User: Which surface of this gammaproteobacterial acyl carrier protein does the nanobody cover?
Target: MVNLDVIKKALEESGAAVDTEGLVLDKTFEEAGFDSLDMFNLFVELEQLTGHQVPDELIDELTSPAALIAYFSKLND
Starting nanobody: QVQLVESGGGLVQAGGSLRLSCAASGATGDFIVMTWFRQAPGKEREFVAAVISSNGHTTYLPSVKGRFTISRDNAKNTVYLQMSSLKPEDTAVYYCGGLLSDPDDPNDVKDYWGQGTQVTVSS

This is the structural model for those sequences.
Amino acid sequence: MVNLDVIKKALEESGAAVDTEGLVLDKTFEEAGFDSLDMFNLFVELEQLTGHQVPDELIDELTSPAALIAYFSKLND
Amino acid sequence: QVQLVESGGGLVQAGGSLRLSCAASGATGDFIVMTWFRQAPGKEREFVAAVISSNGHTTYLPSVKGRFTISRDNAKNTVYLQMSSLKPEDTAVYYCGGLLSDPDDPNDVKDYWGQGTQVTVSS
């Protein structure tokens, strides 16, 4: 299951320079200091972990850990 | 036990409107996010909308943006999906979802899922 620690680890492994300790469930990745390249790399890493690609049309819409976790939680059924 | 129960589905002509409701029962905690997903026959489940409880931020599948509105009534522990300008391609079973967080451990989230309500849009 994708959770906050999985997201933090994926950001770190994808090479994000921003410290993930400021990331919380209900605030945006932008508020935590992550940019669009960080988000692209995060989604690539999560695709590798889960087998599910985030559709291009949703990349700009899934802007917080809570939204992202909710998205992935329903796909793995 | 926590249950999410969807209602408001039905048959509607293209261009019409429906309002879906999702009532949480048995829940004593706060959902950090509530969602709508849909699944048409032969297709994978598709994200439709989400609302973040703490700040009211909404997220939409771009193909429904401007036609669907997600909203939440915190006092009733209920989430709604107002659908307008419905198209035959909106035909699906619509599922309500919710994430309940443990206030002592933000990595310990519980994922809940309703049984779905059928929406059929005729051309």

Model: It covers the target's helical face from A66 to S73, neighbouring K74, the stretch around E61, the L25–D26 loop and the N-terminal region. Numbering is sequential along each chain, without an antibody scheme. All structures and binding changes here come from a prediction model, with nothing measured. Each step mutates the template, meaning the best binder so far.

User: Might the L99->Y variant be expected to bind more poorly?

Model: No, predicted binding is similar, so the template stays. In CDR3, leucine packs against target I69 and A70, while tyrosine meets I69 and S73. The binder's framework gains packing, but its D111 loses polar bonds, so the changes may cancel.

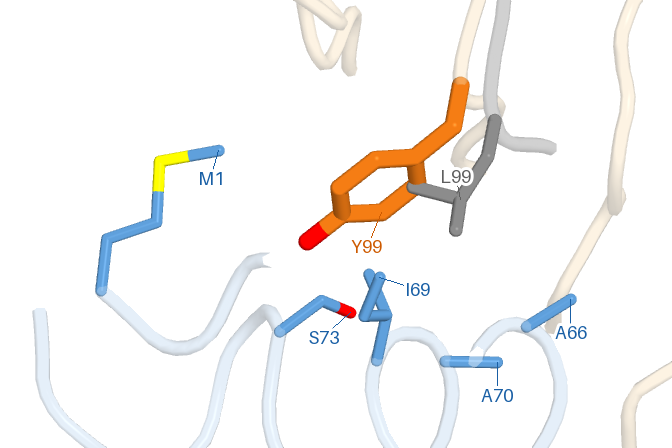
L99->Y near target I69, A70 and S73, with the old side chain gray, the new one orange and target residues blue. The close-ups each come from a single predicted structure, whose polar contacts are dashed; the text counts only contacts that most of the models share.

User: Is binding preserved, improved or reduced following D111->S?

Model: Improved, the model predicts, and this becomes the template. The CDR3 aspartate hydrogen-bonds to target S73 and forms a salt bridge with K74, whereas serine only grazes S73. Binder F37 and R45 gain packing on target L75 and K74, respectively. Perhaps a small neutral residue lets the framework settle closer, outweighing the lost charge pair.

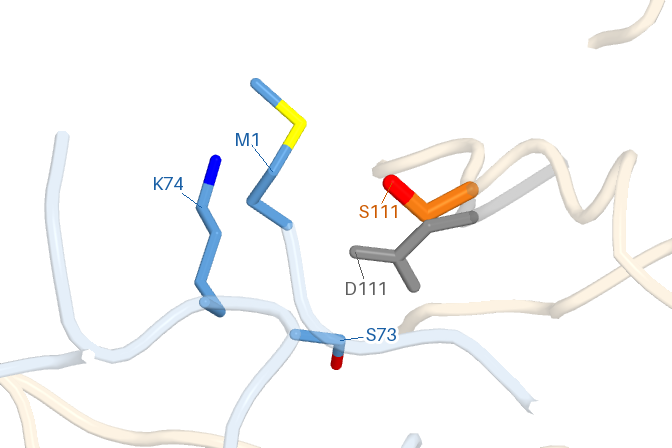
D111->S beside target S73 and K74.

User: Does T58->F retain less affinity than the template?

Model: Yes, less is predicted, so it is dropped. Either CDR2 side chain only brushes target E61. Binder N107 loses contacts with target N3 and D5, but nothing local explains the decline.

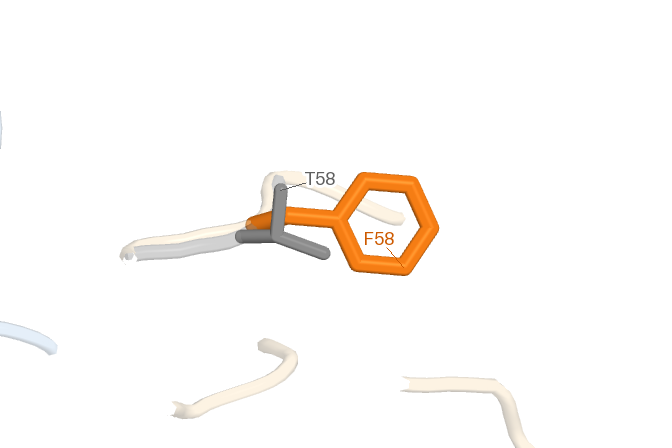
T58->F, with no target residue close enough to draw.

User: Claim: N55->Y and the template bind about equally. True or false?

Model: False; the variant is predicted to bind worse. The CDR2 asparagine hydrogen-bonds to the backbone of target D26. Tyrosine gives that up for a glancing contact with E31, suggesting that a short polar group suits this loop better than a ring.

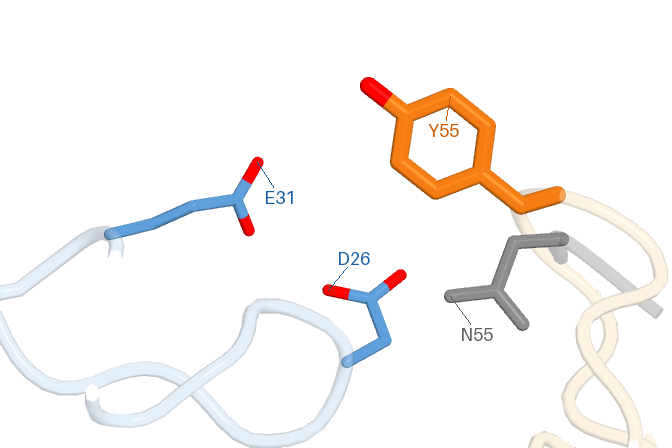
N55->Y near target D26 and E31.

User: Would ordering V33->L give me a better binder?

Model: No, an equivalent one by prediction, so valine stays. In CDR1, leucine extends the packing from target A66 to A67 as well. However, binder I52 loses A66 and binder N55 loses its hydrogen bond, which may offset the gain.

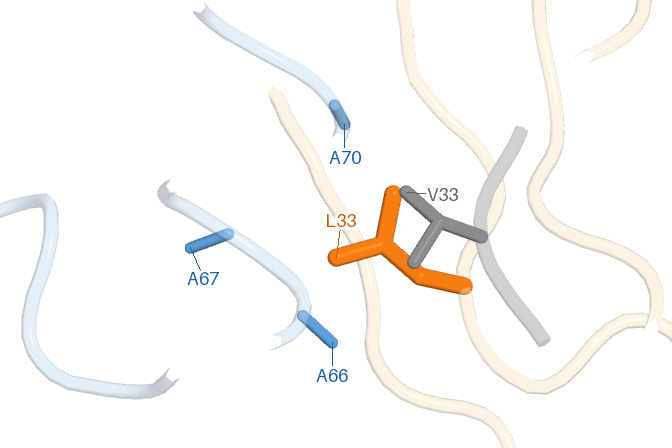
V33->L facing target A66, A67 and A70.

User: Suppose S101->G were introduced. What would happen to binding?

Model: Probably little change, and the template stands. This CDR3 serine hardly reaches target L25 and glycine makes no lasting contact, so there seems little to lose.

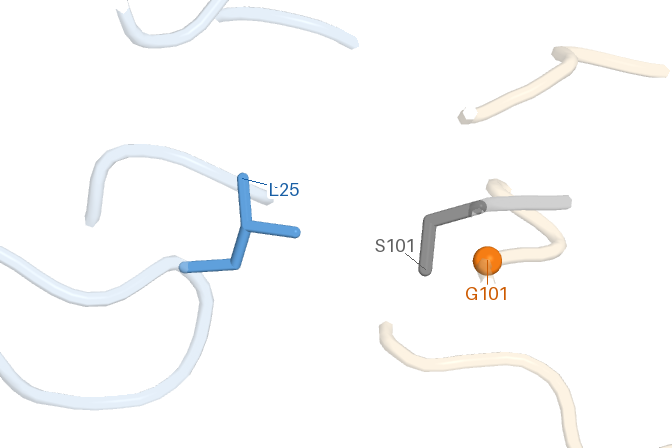
S101->G near target L25.

User: Might S54->H, T59->R and N107->S together be expected to weaken binding?

Model: Yes, far poorer binding is expected, and the model cannot place this variant reliably. In the template, CDR2's S54 hydrogen-bonds to target D26 and T59 to the E61 backbone, while CDR3's N107 bonds to N3 and D5. Disturbing all these sites may be too much, but no single mutation can be blamed.

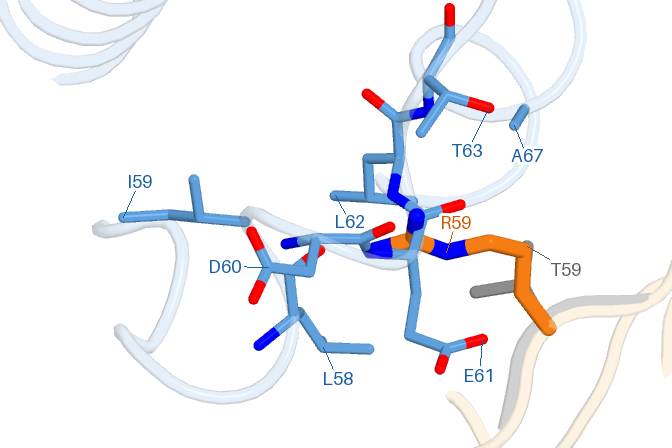
T59->R, with the variant laid onto the earlier pose, near target L58, E61, L62 and A67.

User: Is binding preserved, improved or reduced with T59->S?

Model: The prediction is improved binding, making this the template. Serine keeps threonine's packing on target E61 and the hydrogen bond to its backbone. Shedding a methyl group may ease a tight fit, though the contacts show no clear gain, and binder N107 even loses bonds to the target backbone.

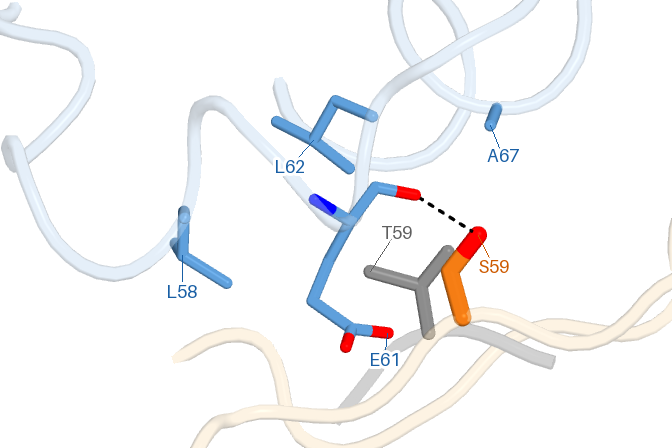
T59->S among target L58, E61, L62 and A67.

User: Does combining V33->I, I52->N and D108->N leave less affinity?

Model: Yes, less is predicted, so none is kept. I33 spreads from target A66 onto A67 and A70. In CDR2, though, N52 abandons isoleucine's packing on A66, and in CDR3, N108 lacks aspartate's hydrogen bond to target N3. Either loss could matter; their effects cannot be separated.

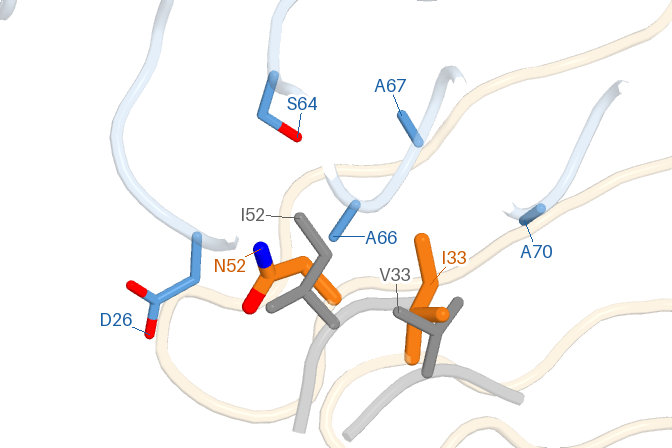
V33->I and I52->N near target D26, S64, A66, A67 and A70.

User: Claim: H57->R binds about as well as the template. True or false?

Model: True in the model, so histidine stays. It has no stable target contact from its place in CDR2, whereas arginine forms a salt bridge with target E31. A charge pair at the rim may add little because water competes for both partners.

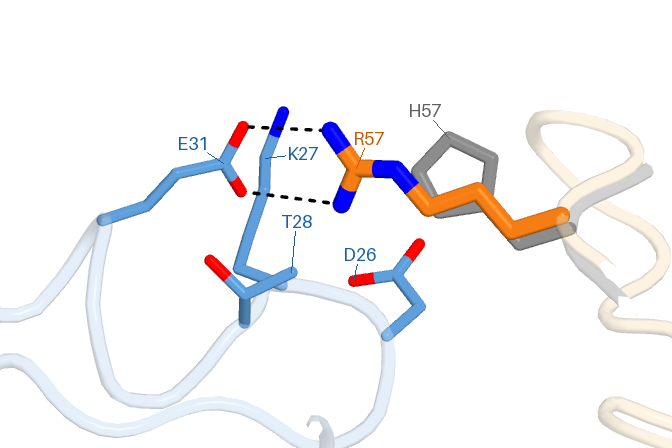
H57->R near target D26, T28 and E31.

User: Would ordering N55->E get me a better binder?

Model: No, a worse one is predicted. Glutamate loses the hydrogen bond to the target's D26 backbone and finds no steady replacement. It cannot donate that kind of bond as asparagine does, and its charge may also suit this acidic region poorly.

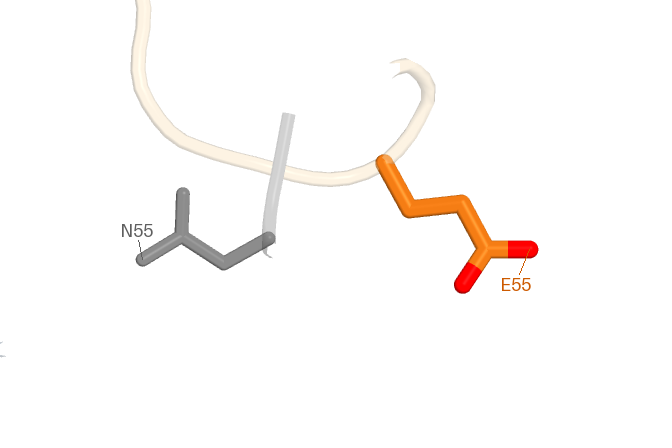
N55->E, with the old binder laid onto the new pose and no target residue close enough to draw.

User: Suppose S101->Q went in. What then?

Model: Binding would probably change little, so serine remains. It has no persistent contact in this template, and the longer glutamine only skims target L25. Together with the glycine result, this suggests a tolerant position.

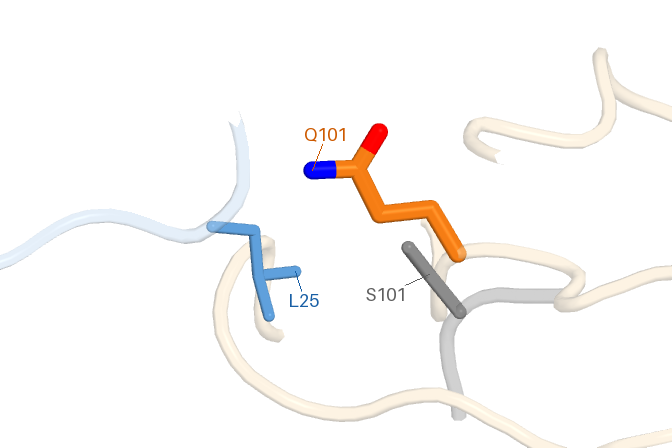
S101->Q near target L25.

User: Might N55->S, L99->I and S111->V together be expected to bind more poorly?

Model: Yes, poorer binding is expected, and the set is dropped. I99 keeps leucine's packing on target I69 and A70, and V111 rests on S73, which serine scarcely reaches. S55 loses the bond to the target's D26 backbone. That loss echoes earlier steps but is not isolated here.

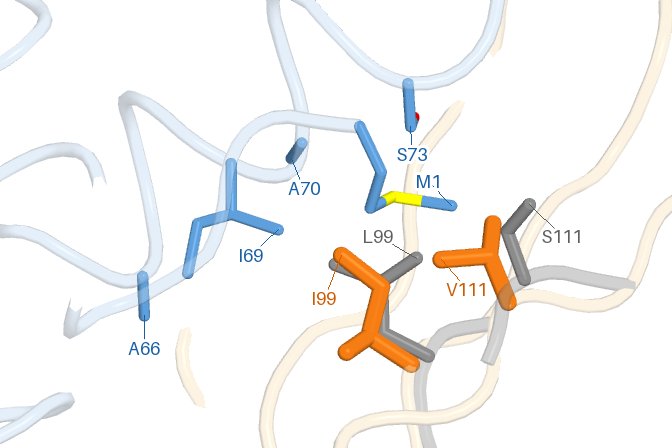
L99->I and S111->V near target I69, A70 and S73.

User: Does D105->K preserve, improve or reduce binding?

Model: Predicted binding is preserved, leaving the template unchanged. The CDR3 aspartate lies near the like charge of target D5. Lysine removes that pairing but makes no steady contact, so the repulsion was probably mild.

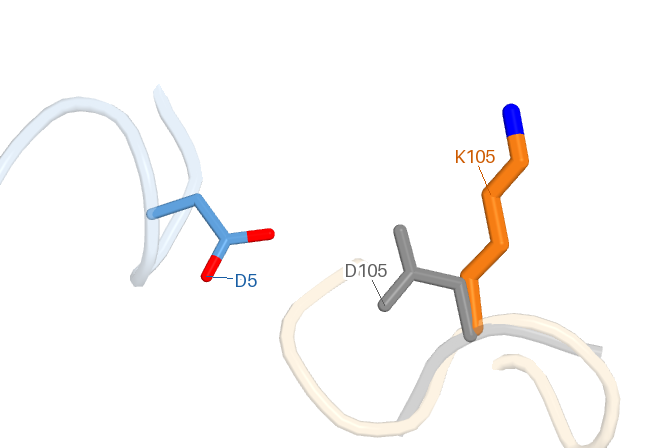
D105->K near target D5.

User: Does N107->L retain less affinity than the template?

Model: Yes, it is predicted to retain less. In this template, asparagine hydrogen-bonds to target D5, packs on L4 and pairs backbone to backbone with it. Leucine keeps only a faint touch on L4, plausibly because a nonpolar side chain cannot engage the aspartate.

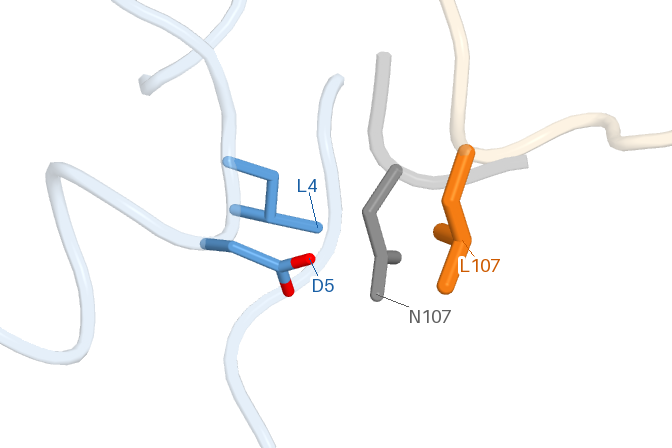
N107->L beside target L4 and D5.

User: Claim: S59->P and the template bind about equally. True or false?

Model: False; weaker binding is predicted. Proline packs on target E61 and L62 but loses serine's hydrogen bond to the E61 backbone. It has neither a hydroxyl nor a backbone NH to donate, and the extra packing apparently does not compensate.

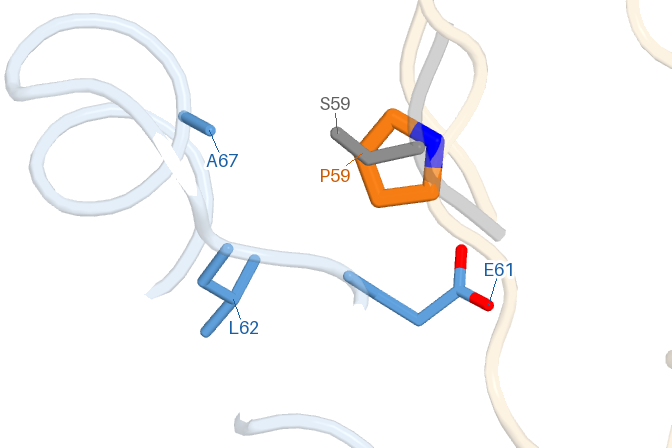
S59->P near target E61, L62 and A67.

User: Would ordering N55->T, L99->I and N107->R together give me a better binder?

Model: No, a comparable one by prediction, so the template holds. T55 loses the bond to target D26, and I99 still packs on I69 and A70. R107 trades asparagine's L4 contacts and D5 hydrogen bond for a salt bridge and packing with target D5. Gains may balance losses, and asparagine is evidently not indispensable at either site in this combination.

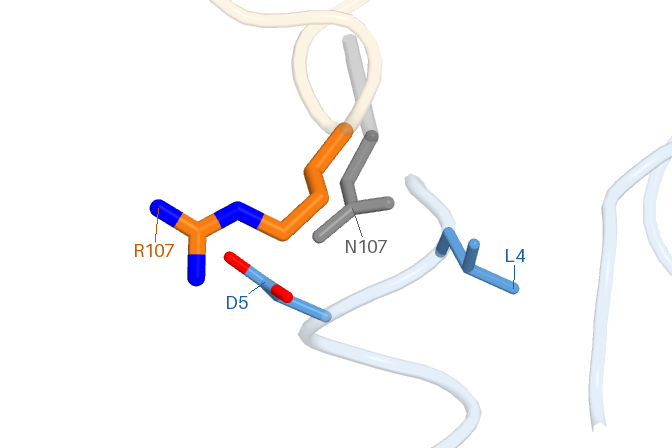
N107->R beside target L4 and D5.

User: Suppose G29->D, H57->R and L99->I were introduced together. What would happen?

Model: Binding would likely improve, and all three enter the template. CDR1 position 29 has no steady target contact before or after. R57 now packs on target T28, and I99 keeps I69 but leaves A70, which binder V33 and T35 take up. H57->R alone changed little, and the other mutations never appear alone, so the credit belongs to the set.

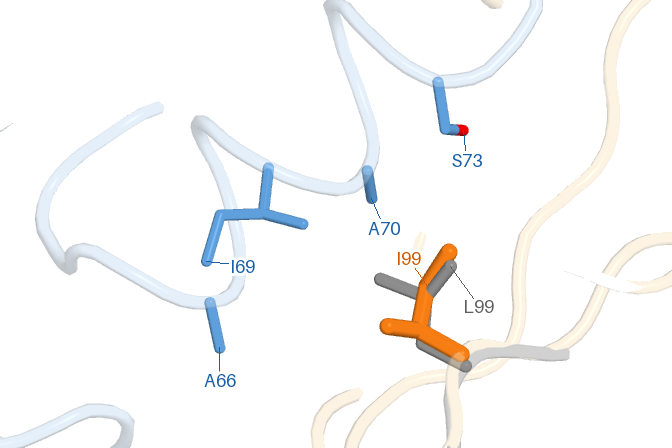
L99->I facing target A66, I69, A70 and S73.

User: Might I52->Y, P106->W and N107->V together be expected to bind more poorly?

Model: Yes, much poorer binding is expected, with no trustworthy pose. In the template, I52 packs on target A66, CDR3's P106 on L4 and L25, and N107 hydrogen-bonds to N3 and D5. Large rings may crowd those sites while valine removes a polar group, but without a pose this is conjecture.

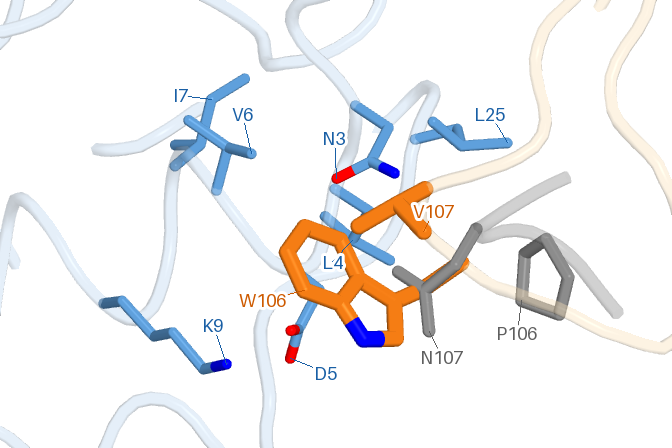
P106->W and N107->V, with the variant laid onto the earlier pose, near target N3, L4, D5 and L25.

User: Which design comes out best overall?

Model: The one carrying G29->D, H57->R, T59->S, L99->I and D111->S. It is predicted to bind far better than the start, with a confidently modelled interface.
Final nanobody: QVQLVESGGGLVQAGGSLRLSCAASGATDDFIVMTWFRQAPGKEREFVAAVISSNGRTSYLPSVKGRFTISRDNAKNTVYLQMSSLKPEDTAVYYCGGILSDPDDPNDVKSYWGQGTQVTVSS

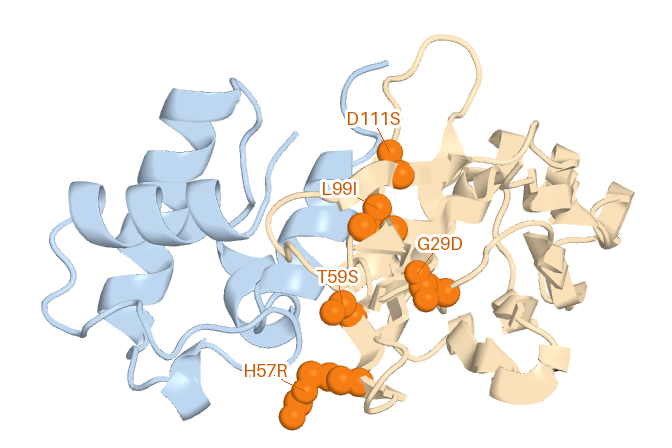
The whole final complex, with the target pale blue, the binder pale orange and side chains that differ from the start as orange spheres.

User: So what does this target want from a binder?

Model: The predictions favor modest, largely nonpolar side chains at binder positions 33, 35, 52 and 99, covering target A66, I69 and A70. Extra bulk at 33 or 99 alone brings no gain. Framework F37, F47 and W113 pack around target Y71 and K74, while binder R45 and K65 pair with target D77 and E61, though no step tests these framework residues.

Around that core, they favor short hydrogen-bonding residues: binder S54 and N55 at target D26, S59 at the E61 backbone, and N107 at N3 and D5, with P106 packing on target L4 and L25. Serine is preferred to aspartate at binder 111, while 101 and 105 tolerate the changes tried.

They disfavor tyrosine or glutamate at binder 55, phenylalanine at 58, proline at 59, leucine at 107, and bulky substitutions that disturb several contact sites at once. A salt bridge alone does not ensure better predicted binding.